Target, a GLPGLI family protein from Christiangramia (possibly a single domain of it): MRTFLILIFCAFGSMVYSQNRCKVRADISYTSSEKEYKIELDRRQNVSSLIIYKLSSERKSYSLRDQKRVDELRGKWKTAEEHRELEEIRNRYKIFDKDSILISNNSKTFKYSDSLLFHSEKFLKEKLNQPVYTDAMYVEIYENGFQKYNVYNPQTDIYSIFYYFIQSALQEYWKKVSSPILTKDYTSIH

Starting design, a helical minibinder of 63 residues: MVKLTPKEKAEYYRAARHNVLDFIEEGITFEKVEKEFNETYKDYPVMNFIFPIMAEFYKKYGK

A model of the two together, with the target as the first chain:
Amino acid sequence: MRTFLILIFCAFGSMVYSQNRCKVRADISYTSSEKEYKIELDRRQNVSSLIIYKLSSERKSYSLRDQKRVDELRGKWKTAEEHRELEEIRNRYKIFDKDSILISNNSKTFKYSDSLLFHSEKFLKEKLNQPVYTDAMYVEIYENGFQKYNVYNPQTDIYSIFYYFIQSALQEYWKKVSSPILTKDYTSIH
Amino acid sequence: MVKLTPKEKAEYYRAARHNVLDFIEEGITFEKVEKEFNETYKDYPVMNFIFPIMAEFYKKYGK
């Protein structure tokens, strides 16, 4: 009986923990600049954390092997695989500045995160074939660390929910922080 | 005509930008890049997507 109750209790506890926590992260990059930032909503029962990450101008020191590989590929035409290799290398040495606030579960940001989590995949896939624009925003949406969506230039009507999540999160952040690490000018969001 | 996913478009835009900035740093002109494209890379579908993007960035950053 004790062993059976322990097994049931452990399984039930795991289910409850899983149901009570969900992280939604938008990773945002731009096509015509080095600008990159992330917005993570750590959804909790009563009050949630909104975490802002901004790509720093600083980088970690490259390993000798990785620096040599970057130098070997510099200034020549590259295969698709070589392009991906360079991106993987560069990503390893990025530094993100971090800031956070608390936000209400009644906020627009939290409500938009519900839409991101529960919208039909078919609907969102039908909206992903937008044209590429210079300076376009590229967005990846993650649920608990797993990529759920990616979208190009969500400022159009068909992708408005991705844009509204980002916009509402930043508006909450700018309202609550007097010296934000991520500014309106940097994001081009108002 | 090359059909790319949103992720591939973003990757190739960033790659094209980095290539152009590297080429400019090394003193490589757009004329040289255009010649090399036409002589060597014109028959690769991915390069036909990337080259116009590189031309855009040369206008933005180049001599």

The site on the target includes a loop from R74 to T79, which carries W77, and a helical stretch presenting A80, H83, R84, E87 and R90. Loops at T31 to E34 and V132 to D135, together with strand residues such as Y138 and Y152, complete the surface.

All structures and binding effects here are computed, and would take experiments to confirm. Each step makes one mutation in the incumbent, the best binder so far.

## Step 1: P6->D

The starting binder cannot be placed reliably on the target, so P6, in its first helix, has no known partners. What happens when it becomes aspartate?

Result: The variant scores about level with the incumbent and is not kept. Its placement is still uncertain.

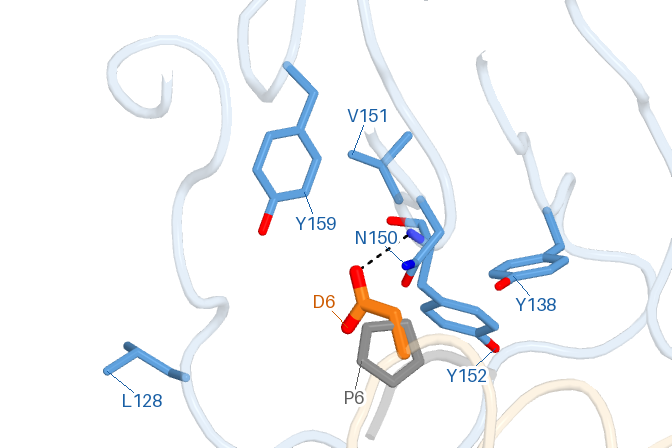
P6->D near target Y138, V151 and Y152, with the old side chain gray, the new one orange and target residues blue. Each close-up shows one of several predicted models, with close polar atoms joined by dashes; the text counts only contacts that most of the models share.

## Step 2: K7->R

The binder's K7 likewise has no assignable contacts. Does arginine, another positive residue, make a difference?

Result: Predicted binding is essentially unchanged, and K7 stays. The model does now place R7 against target Y138, with a salt bridge to E140 and a hydrogen bond to Q147. Plausible contacts alone do not ensure a better design.

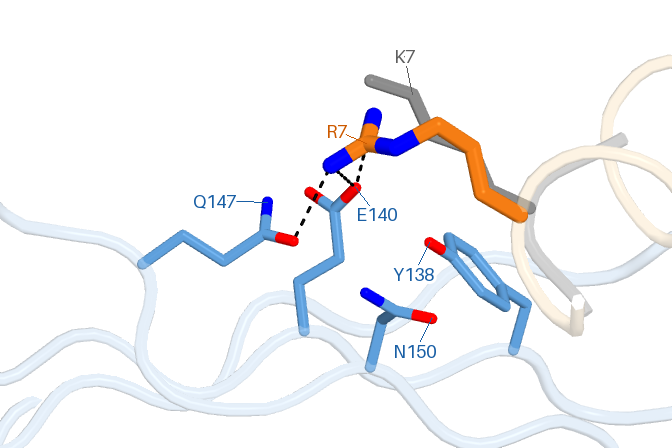
K7->R with target Y138, E140, Q147 and N150.

## Step 3: H18->K

Further along helix 1, the binder's H18 has no defined partner. How does lysine fare there?

Result: The mutation is predicted to diminish binding and is dropped. Neither version has a dependable placement, so contacts cannot explain the loss.

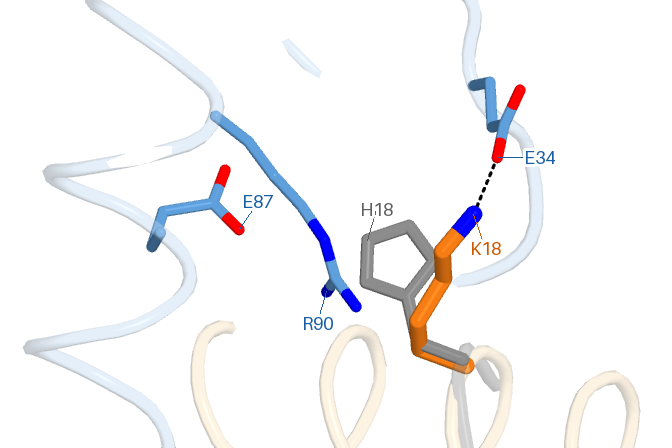
H18->K with target E34, E87 and R90.

## Step 4: H18->R

What if the same histidine, its contacts still unknown, becomes arginine?

Result: This variant roughly ties with the incumbent, so H18 remains. R18 forms salt bridges with target E34 and E87 but also lies against the positive R90, so attraction and repulsion may cancel. Since lysine and arginine fare differently, charge alone is unlikely to govern this position.

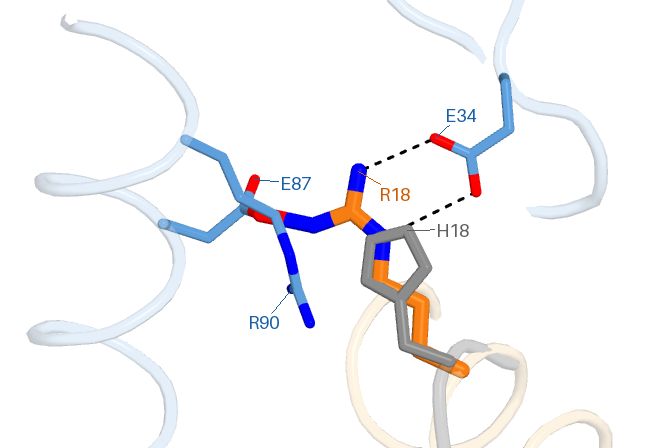
H18->R with target E34, E87 and R90.

## Step 5: Y12->E

The binder's Y12, in helix 1, has no established contacts. What comes of trading its aromatic ring for an acidic side chain?

Result: The design scores below the incumbent, and Y12 is retained. The ring may offer useful packing surface, but the variant has no reliable placement with which to check that idea.

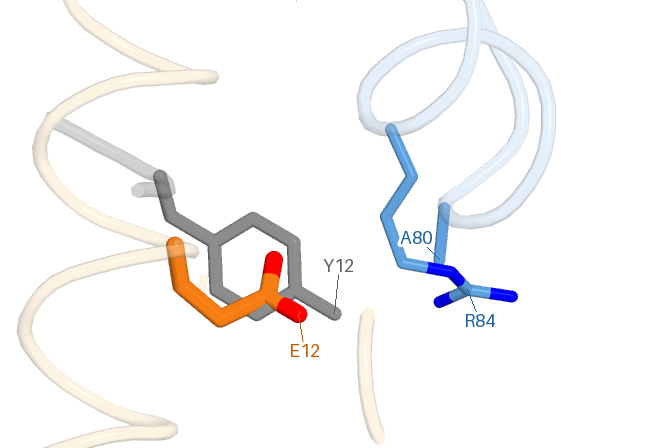
Y12->E with target A80 and R84.

## Step 6: Y41->M

In the binder's helix 2, the partners of Y41 are also unresolved. How does a flexible, nonpolar methionine compare?

Result: Methionine is predicted to diminish binding, so tyrosine stays. The complex remains too uncertain to show why.

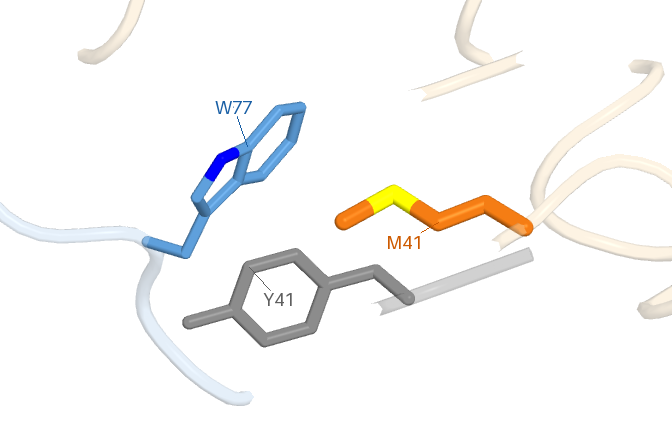
Y41->M with target W77.

## Step 7: M47->Q

M47, in the binder's helix 3, has no known contacts either. What does glutamine, similar in size but polar, do here?

Result: It is predicted to boost binding greatly, and the variant becomes the incumbent. The binder now has a well-defined placement, with Q47 resting on target W77 and hydrogen bonding to the backbone of K78. An amide can pair with exposed backbone in a way that methionine cannot, which probably helps fix the binder on this loop.

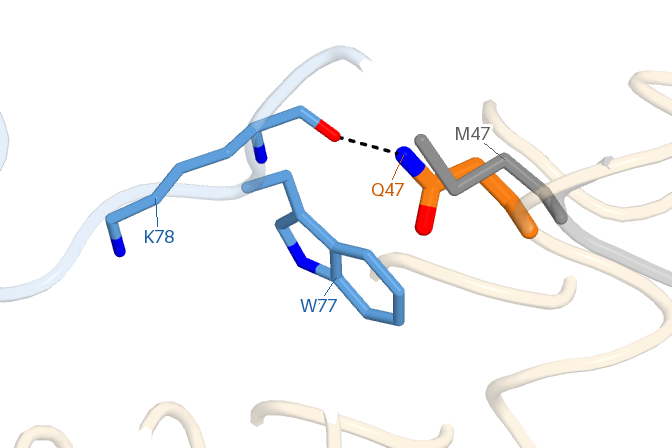
M47->Q with target W77 and K78.

## Step 8: D22->E

In helix 1, the binder's D22 lies against target R74, hydrogen bonds to the G75 backbone and forms a salt bridge with K78. Does lengthening it by one carbon matter?

Result: The variant scores above the incumbent and replaces it. E22 keeps the same partners, while binder N19 loses its hydrogen bond to target K78. The longer reach may allow better geometry, though the contacts themselves do not explain the gain.

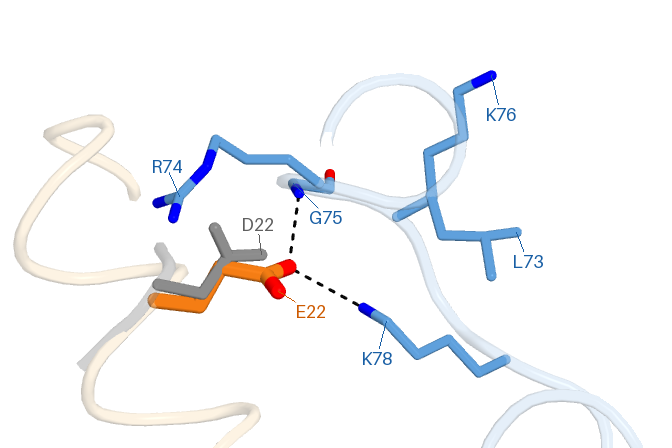
D22->E with target R74, G75 and K78.

## Step 9: E25->P

The binder's E25, late in helix 1, forms a salt bridge with target R74. What follows from putting proline there?

Result: The design scores far below the incumbent and is discarded. It can no longer be placed with confidence. Proline removes the negative charge and lacks the backbone NH used in helical hydrogen bonding, and either effect could contribute.

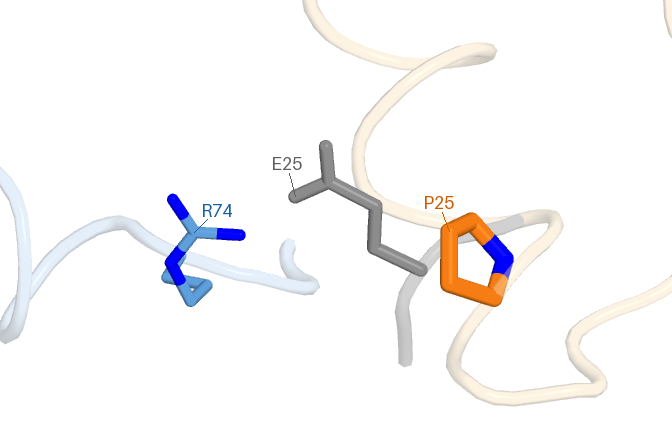
E25->P, laid onto the earlier design's pose, with target R74.

## Step 10: V46->I

V46, in the binder's helix 3, only grazes target A80. What does the slightly larger isoleucine change?

Result: Predicted binding holds about steady, and V46 stays. I46 also just brushes A80, so the added carbon apparently finds little to pack against. Elsewhere, binder E11 loses its salt bridge to target R84.

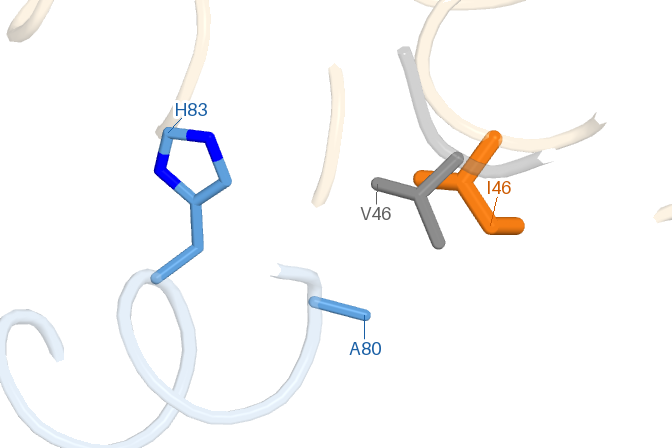
V46->I with target A80 and H83.

## Step 11: E11->F

In the incumbent, E11 of helix 1 still pairs with target R84. How does an uncharged, aromatic phenylalanine do in its place?

Result: The mutation is predicted to boost binding and is carried forward. F11 nestles against target H83, R84 and E87, and binder H18 gains a hydrogen bond to target R90. Charged side chains have nonpolar stems, and covering these with a ring seems worth more here than the salt bridge. Removing an acid near E87 may also help.

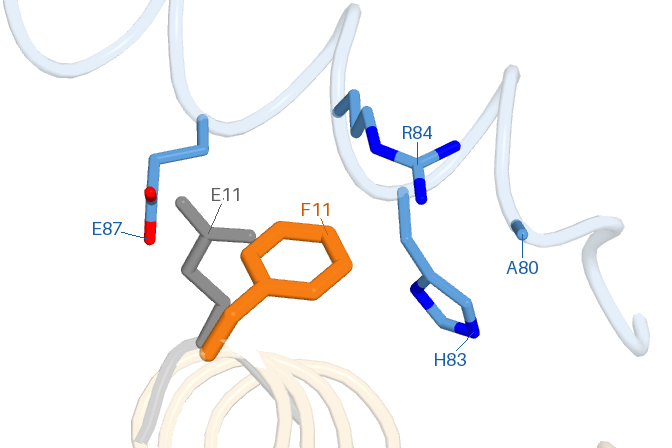
E11->F with target A80, H83, R84 and E87.

## Step 12: P6->D

The binder's P6 now rests on target Y152 and hydrogen bonds to it through its own backbone. What does aspartate do in this setting?

Result: The variant scores on a par with the incumbent, which keeps P6. D6 forms a salt bridge with target K125, touches V151 and Y152, and hydrogen bonds to the Y152 backbone. Binder H18, however, loses its bond to target R90, perhaps offsetting the new interactions.

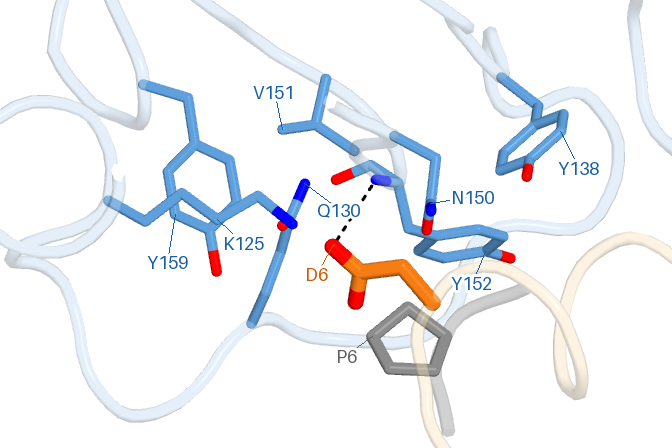
P6->D with target K125, V151 and Y152.

## Step 13: R17->N

R17, in the binder's helix 1, lies along target S32, S33 and E34, forming a salt bridge with E34. What is the effect of a shorter, neutral asparagine?

Result: It is predicted to diminish binding, so R17 remains. N17 hydrogen bonds to the backbone of target T31 but gives up arginine's contacts. Binder K60 and Y61 also lose their hydrogen bonds to the target's S32 backbone, although K60 now leans on that residue. Arginine's length and charge probably both suit this loop.

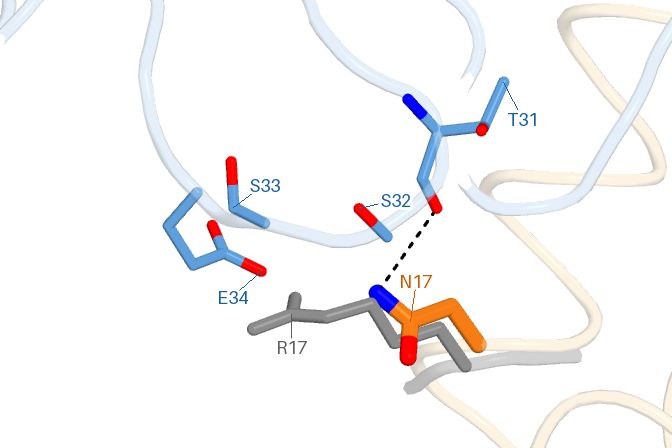
R17->N with target T31, S32, S33 and E34.

## Step 14: M54->Y

The binder's M54, in helix 3, sits against target W77. How does tyrosine fare beside that ring?

Result: The variant scores below the incumbent and is set aside. Y54 still touches W77, and binder F51 joins it, but binder E36 loses its hydrogen bond to W77. The bulkier, stiffer side chain may disturb the fit around the tryptophan.

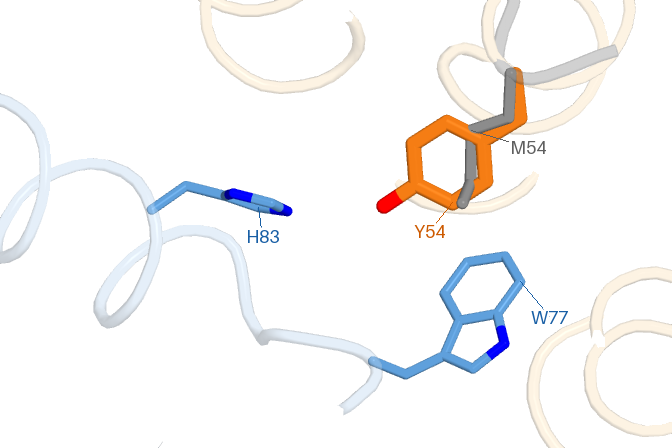
M54->Y with target W77 and H83.

## Step 15: F23->Y

F23, in the binder's helix 1, covers target G75, K76 and W77. What does adding a hydroxyl group do?

Result: Predicted binding is about the same, and F23 stays. Y23 still touches G75 and K76 and hydrogen bonds to the backbone of K76 and W77, but both it and binder M54 stop packing against W77. Polar gains appear to balance nonpolar losses.

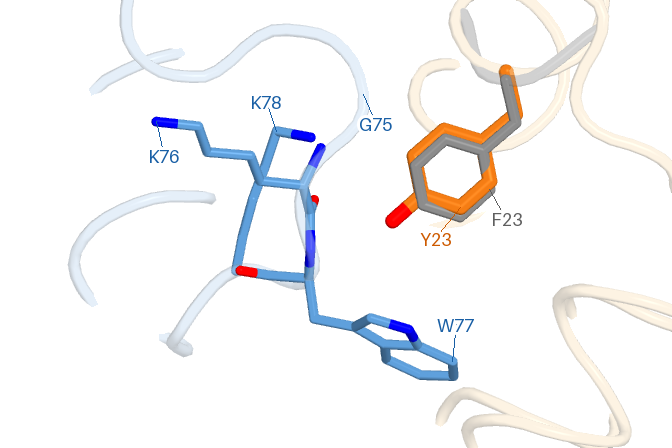
F23->Y with target G75, K76, W77 and K78.

## The design and its interface

The best design overall carries M47->Q, D22->E and E11->F. It scores far above the start, and its interface is modelled with confidence.

Final sequence: MVKLTPKEKAFYYRAARHNVLEFIEEGITFEKVEKEFNETYKDYPVQNFIFPIMAEFYKKYGK

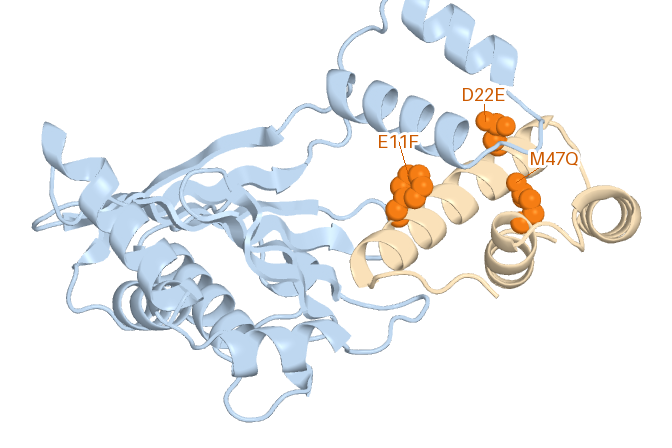
The whole final complex, with the target pale blue, the binder pale orange and the mutated side chains F11, E22 and Q47 as orange spheres.

The predictions favor a binder that surrounds target W77, here with F23, V33, E36, F37, Y41, Q47 and M54. Glutamine at binder position 47, able to bond to the neighboring target backbone, brings the largest predicted gain. Acidic binder residues at 22, 25 and 26 complement R74 and K78 in the same target loop, with glutamate preferred to aspartate at 22.

The binder's helix 1 carries much of the remaining interface. The predictions favor an aromatic ring at 11 against target H83, R84 and E87, and a long, positive side chain at 17 to meet target E34. Histidine or arginine serves at 18.

The binder substitutions to avoid, by these predictions, are proline at 25 above all, then lysine at 18, asparagine at 17, tyrosine at 54, and the loss of aromatic rings through Y12->E or Y41->M. Extra polar contacts at 6, 7 and 23 bring no clear predicted benefit, so each new bond should be weighed against whatever the rest of the interface gives up.